The target is an ABM domain-containing protein from Streptomycetaceae, and the sequence used here may be a single domain of it.

Target sequence: MYVRTIYLTGDPGLVDKTVDGLKAEAVGLLAARPGYRGFSVFTDRGLGKIMLGSWWESQEAERASFAELTGRRDELLAAFEGTVTVDVWEAASAQRGSAQAGAFRLVRLEFDPAGADRLVSSYQDRAVPGLETLDGFVGGALLIDRARGQGSVGALFRDRAALEASRGPQAAIRAKATVAAGVRVRSLEEFDVALLDRPA

The site is mostly helical, with a loop and a patch of strand alongside. The binder is an antibody Fv, made of heavy and light variable domains. All structures and binding outcomes here come from computational prediction, and none has been measured in an experiment.

Starting design: VH: EVQLQQSGAELVKPGASVKLSCTASGFKLTRAIIHWVKQRPEQGLEWIGRIIFRIGLTKYDPKFQGKATITADTSSNAAYLQLSSLTSEDTAVYFCARWLDAVSYWGQGTLVTVSS VL: DIVLTQSPASLAVSLGQRATISCRASESVYYLYSDRLHWYQQKPGQPPKLLIYRASLLASGIPTRFSGSGSRTDFTLTINPVEADDVATYYCQQNRGTIDAFGGGTKLEIK

Backbone model:
């Protein structure tokens, strides 16, 4: 699977208005495209951040959908002026449950491209078992770009309280997994879940 | 079929105001951004501004700040351009448009003539 | 503000020949993996008609003798071969920036 992320910053006062449009229309537009496998909207109202994620069966499906939806995406995002970063990732490991999720933690990683398989193994063998012990953990994924040596771990939690309680224990899990893989943590961010569509 | 239908020609005096309409058929404006464009006789196209209809958020070229006001009405499925303090420089055709990547919808234009 | 400069202001071309129109942006119009530069044709008494979107993509119903090329700040509209129906004014437009803008226009005439 492949994931396109769109990370936006803008006016905090326009986060909710932008998200309302996405909730009304985005899943319908995306799900009509071949190879659609999921969509998420994560927000930080205080800092004016929106993180979009769409999941696709193949790179071809992801590329075609991005090109075809240019006009409607531009309309839906027009109010949220600011910065934008678009990336495409391989979903190297995913724990996609169906439980409700209210909060999300994003850990961005840097690694030697030659060590990509070591990162995937460390995540699967060390990080996933640890994350699954955390109260309120509902799912996660390791997203990577093998050529650039960049990636991220996303973790979904039932609610903000579970996310906050997990900060210490997840830091310990992350420290062990990153040492084993020879990986650097570049950033850490937390979001509310505004929309999560996980088709069966 | 998708159409933008504009109000008829206007003959107005200097210092007056005028309000032009742009009515959509074949789609609801609540899903659209509507742009307004000015074209003086035998001149180029000038972008005035736009409205994100669903939230009423407007943006203008600074040159039209205080001159132009763009509004929207959900019940009539119409957008409006109001021009104030009219001068001979405001004599032009005014277009409304929706720009959707591979397709572009334009109204037929409304001629505004400002004469003493 | 991204300012667009078109050249030439007018162009006379024989039927069957190639017409080339230039548009230069004061800064890059590249946004989310495409150049947000579009080409329009306008005939007297009519609204503008979309020819090319995102620099190089042909709009629906437009003949293949129209084509667009370029990237970032420098763009070209090509009409080949020119036909009598192509007598019009041509505009480039960008919608990458906060303020959308049109080029000054290029009048195409038949020699």

On the target, the site takes in helical residues from L14 to E25 and from F66 to A78, loop residues A79 and E81, and strand residues V84 and V86. Antibody residues are always marked heavy or light and are numbered sequentially along each chain, so unmarked residues belong to the target. Each mutant is made from, and compared with, the reference: the best design so far, initially the starting one.

What happens when heavy I33V shortens a side chain in CDR-H1?

Result: The mutant is predicted to bind far worse and is dropped. In the reference, heavy I33 rests against the target's E75. Valine keeps the branched, nonpolar character and is only one carbon smaller, yet the model no longer settles on a reliable complex. The fit against E75 may need isoleucine's full reach, although the contacts alone hardly explain so large an effect.

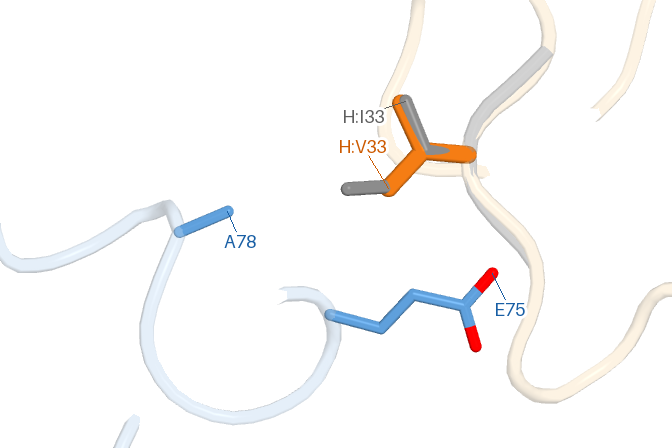
Heavy I33V is placed on the reference's pose near target E75 and A78, with the old side chain gray, the new one orange and target residues blue. Here and below, any dashes link polar atoms that lie close in one sampled model; the text counts only contacts that most of the models share.

How does heavy W99Q, in CDR-H3, change things?

Result: This mutant, too, is predicted to bind far worse, and the reference stays. Heavy W99 has no lasting contact with the target, but with glutamine there the antibody has no dependable placement. Target contacts do not account for this. One possibility is that the large ring supports the loop or the junction of the variable domains, holding its neighbors in position.

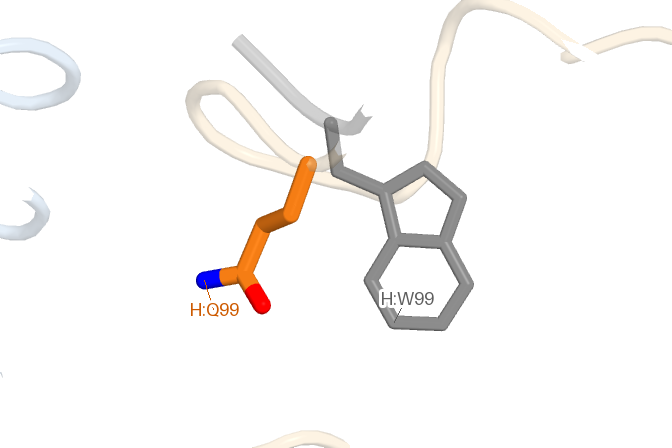
Heavy W99Q is shown with no target residue near enough to draw.

What does light R36S do in CDR-L1?

Result: Predicted binding is much worse, so the swap is discarded. Light R36 forms a salt bridge with the target's D74 while lying close to the similarly charged R73. Serine removes the attraction and the possible repulsion together, and no convincing complex emerges. The pairing with D74 seems to be worth more than the nearby positive charge costs.

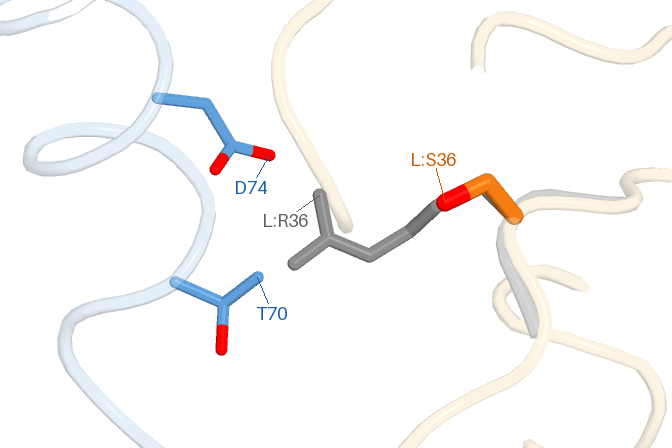
Light R36S is overlaid on the reference's pose beside target T70 and D74.

How does the design respond to heavy R31Y in CDR-H1?

Result: It is predicted to bind better, and this mutant becomes the reference. Heavy R31 lay against the target's E25 and made a backbone hydrogen bond to R72. The tyrosine spreads over G21, A24 and E25, without that bond. Glycine and alanine leave a shallow, exposed stretch of helix, and a flat ring probably covers it better than a flexible, charged chain.

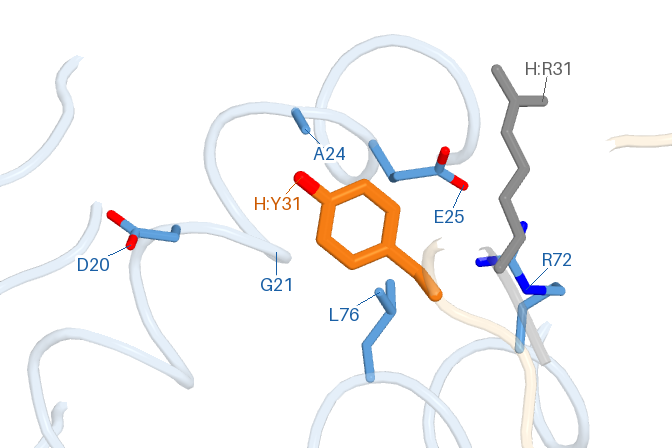
Heavy R31Y is shown among target D20, G21, A24, E25, R72 and L76.

What comes of light L32V in CDR-L1?

Result: The mutant is predicted to bind about as well as the reference and is not adopted. Light L32 sits on a hydrophobic patch formed by the target's F66, V84 and V86. Valine keeps F66 and V84 but loses V86. A smaller nonpolar side chain apparently covers enough of the patch.

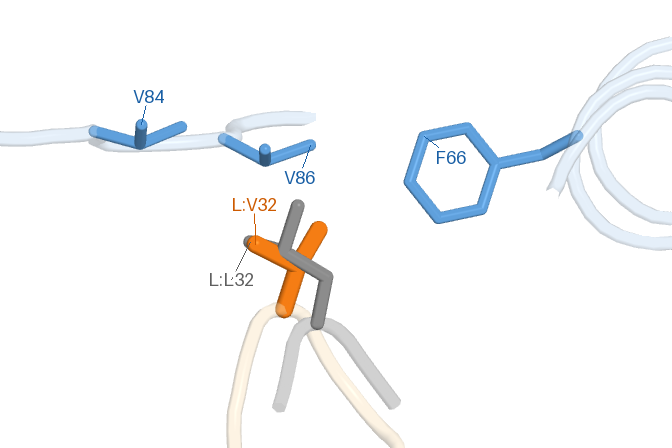
Light L32V is shown next to target F66, V84 and V86.

What follows from heavy R98G in CDR-H3?

Result: The design is predicted to bind far worse, and heavy R98 stays. This arginine makes a salt bridge with the target's E75, despite having R72 nearby. With glycine, the model finds no trustworthy arrangement of the complex. Losing the charge pair is a likely cause, though glycine may also loosen the base of the loop, and this swap cannot separate those effects.

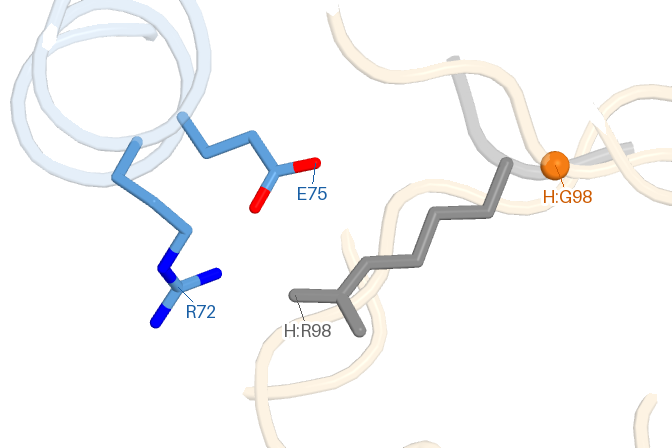
Heavy R98G is shown with target R72 and E75.

Where does heavy K59H, in CDR-H2, leave the design?

Result: It is predicted to bind worse and is set aside. The salt bridge from heavy K59 to the target's E81 becomes a hydrogen bond from histidine, and heavy R50 also loses its salt bridge to E81. Histidine is shorter and mostly uncharged at neutral pH, so it is probably a poorer partner for this acidic loop residue.

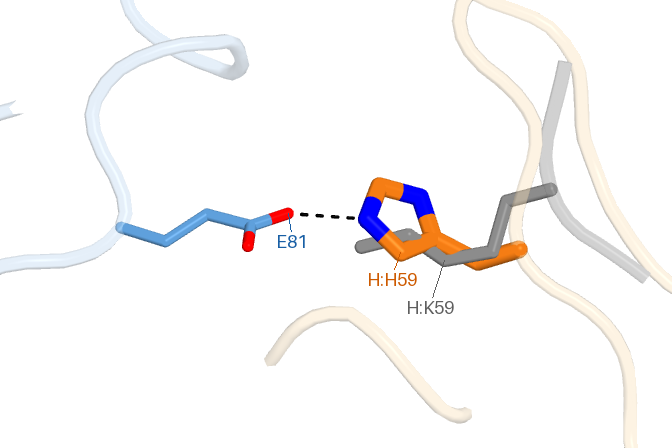
Heavy K59H is shown beside target E81.

What is the effect of light Y31R in CDR-L1?

Result: Predicted binding is essentially unchanged, and the reference stands. Light Y31 leans on the target's V84, which the arginine only grazes. Elsewhere, heavy R54 comes to rest against D20 and light T98 against E81. Either these contacts make up the difference or the ring's contact with V84 contributes little.

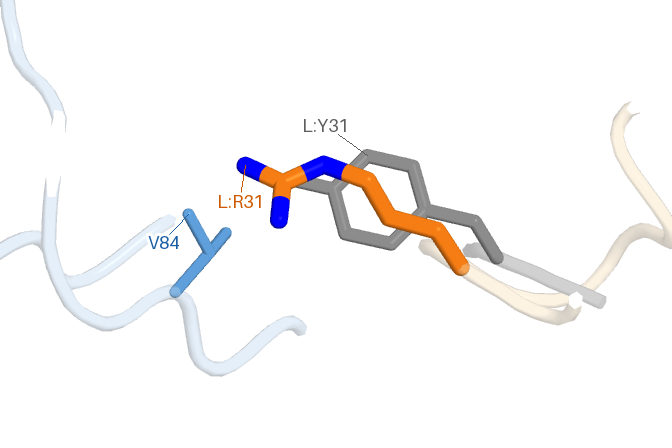
Light Y31R is shown next to target V84.

How does heavy R54N, in CDR-H2, fare?

Result: This mutant is predicted to bind better and takes over as the reference, carrying heavy R31Y with it. In the outgoing reference, heavy R54 forms a salt bridge with the target's D20, whereas the asparagine makes no persistent target contact. Nearby, heavy T30 and heavy Y31 gain backbone hydrogen bonds to R72, and heavy Y31 loses its contact with E25. Removing the long arginine may let CDR-H1 settle more favorably. A salt bridge, then, is not automatically worth keeping.

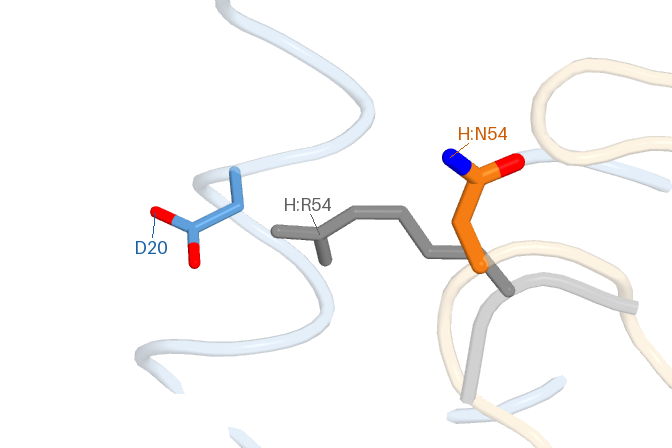
Heavy R54N is shown beside target D20.

What happens next door with heavy I55A?

Result: The mutant is predicted to bind neither better nor worse, so heavy I55 remains. The isoleucine lies against the target's K17 and A79, and alanine scarcely reaches them. Heavy N54 gains a hydrogen bond to the backbone of K17, heavy Y31 returns to E25, and heavy D101 nestles against G71. Meanwhile, the backbone bonds from heavy T30 and heavy Y31 to R72 disappear, as does the contact of light Y31 with V84. This edge of the interface seems able to trade contacts, which also cautions against treating the R72 bonds as essential.

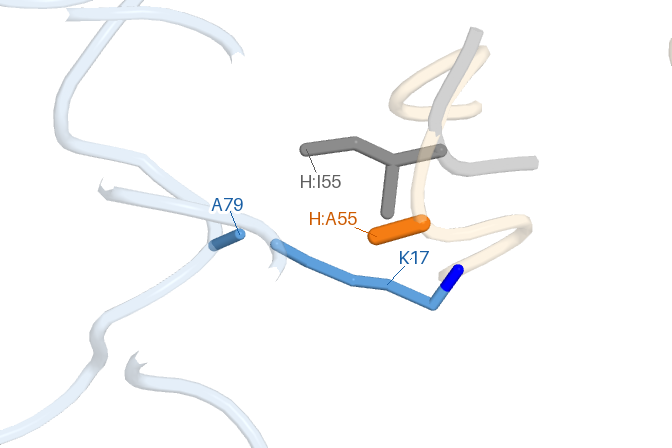
Heavy I55A is shown with target K17 and A79.

What does heavy L100D do in CDR-H3?

Result: It is predicted to bind far worse and is not kept. Heavy L100 fits against the target's G71 and E75, about a helical turn apart. With aspartate, the model cannot place the antibody with any certainty. The swap removes a nonpolar surface and would put a negative charge beside E75, so poorer packing and repulsion may both contribute.

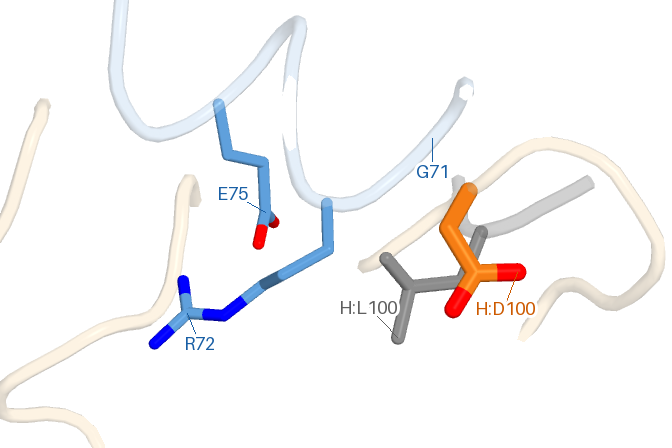
Heavy L100D is laid on the reference's pose near target G71, R72 and E75.

How does light G97T, in CDR-L3, affect the design?

Result: The prediction shows about the same binding, and the reference is retained. Neither glycine nor threonine holds a contact with the target. Heavy D101 loses its hydrogen bond to the backbone of G71, with no evident cost. This light-chain position appears to have room for a small side chain but gains nothing from threonine.

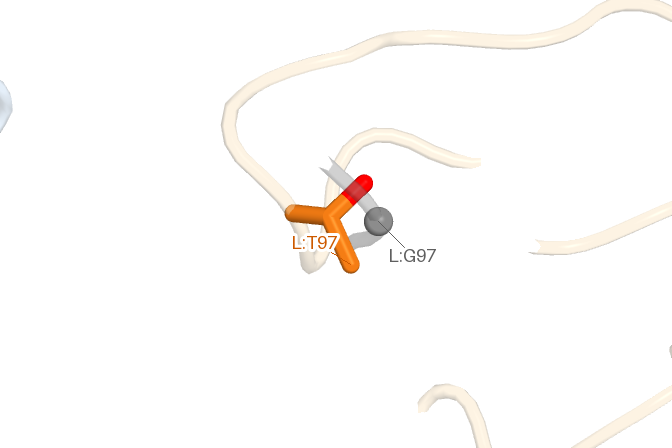
Light G97T is shown with no target residue within drawing range.

What comes of heavy Y31K in CDR-H1?

Result: Lysine is predicted to bind worse here, so tyrosine stays. In the current reference, heavy Y31 covers the target's G21, A24 and L76. Lysine keeps the backbone hydrogen bond to R72 but exchanges that coverage for contact and a salt bridge with E25. Also lost are the hydrogen bonds from heavy T30 to R72 and from heavy D101 to G71, and the contact of light Y31 with V84. Both arginine and lysine trail tyrosine at this position, suggesting that covering the helix matters more than offering E25 a positive charge.

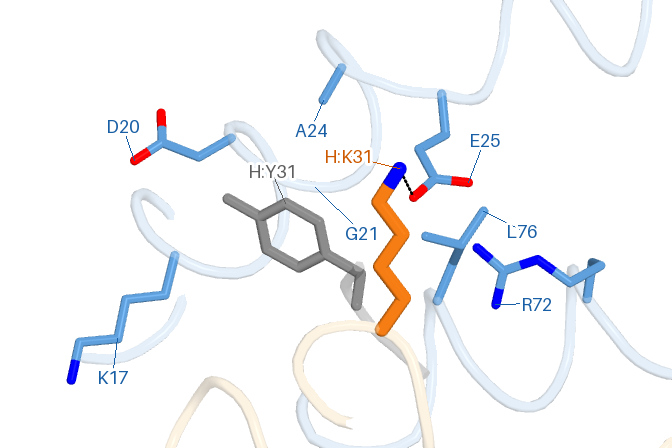
Heavy Y31K is shown among target residues including G21, A24, E25, R72 and L76.

And what does light R36I do in CDR-L1?

Result: The mutant is predicted to bind much worse, leaving the reference in place. Isoleucine cannot reproduce the arginine's salt bridge to the target's D74, and no reliable complex is modelled, even though the like charge near R73 is gone. Small, polar serine and bulkier, nonpolar isoleucine fare alike, which points to arginine's charge and reach as the missing features.

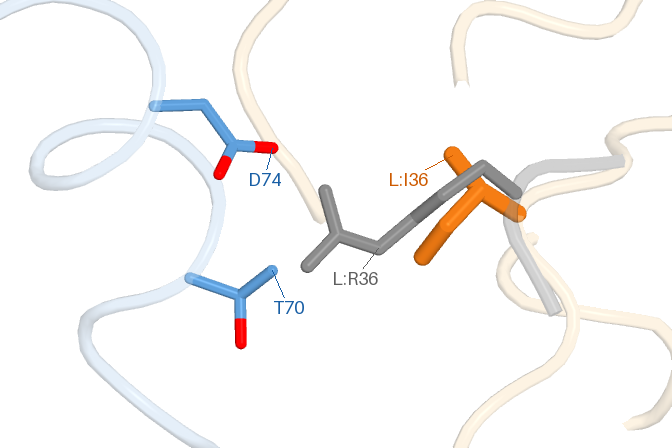
Light R36I is placed on the reference's pose beside target T70 and D74.

The best design overall carries heavy R31Y + heavy R54N. It is predicted to bind far better than the starting design, and the model is confident of its interface.

Final design: VH: EVQLQQSGAELVKPGASVKLSCTASGFKLTYAIIHWVKQRPEQGLEWIGRIIFNIGLTKYDPKFQGKATITADTSSNAAYLQLSSLTSEDTAVYFCARWLDAVSYWGQGTLVTVSS VL: DIVLTQSPASLAVSLGQRATISCRASESVYYLYSDRLHWYQQKPGQPPKLLIYRASLLASGIPTRFSGSGSRTDFTLTINPVEADDVATYYCQQNRGTIDAFGGGTKLEIK

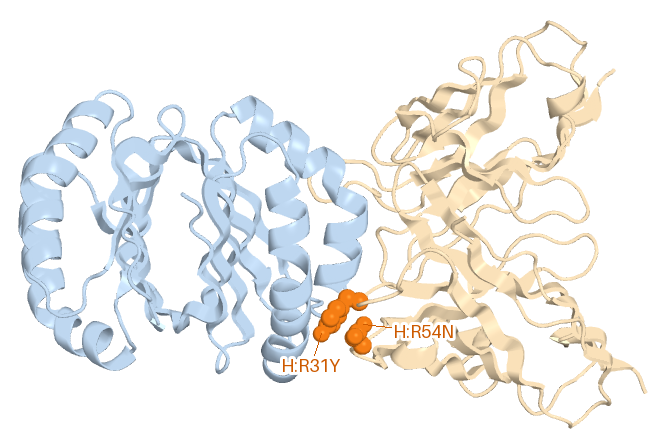
The whole final complex shows the target in pale blue, the antibody in pale orange and the side chains changed from the start as orange spheres.

For this target, the predictions favor a close fit around the helix bearing G71, D74 and E75. That means long, positive side chains at light R36 and heavy R98, paired with D74 and E75, and full-sized nonpolar ones at heavy I33 and heavy L100. Heavy W99 is worth preserving too, although its role appears indirect. Further out, they favor a tyrosine ring at heavy 31 over G21, A24 and L76, lysine at heavy 59 for E81, and neutral asparagine over arginine at heavy 54.

Light L32 and light Y33 cover the hydrophobic patch around F66 and V86, and the leucine can shrink to valine with little predicted change. Light 31, light 97 and heavy 55 also tolerate the swaps tried. The predictions argue against trimming heavy I33, putting an acid at heavy 100, or removing the arginines that pair with D74 and E75 because a like charge sits nearby. Nor do they reward every salt bridge: the favored design does without those to D20 and E25.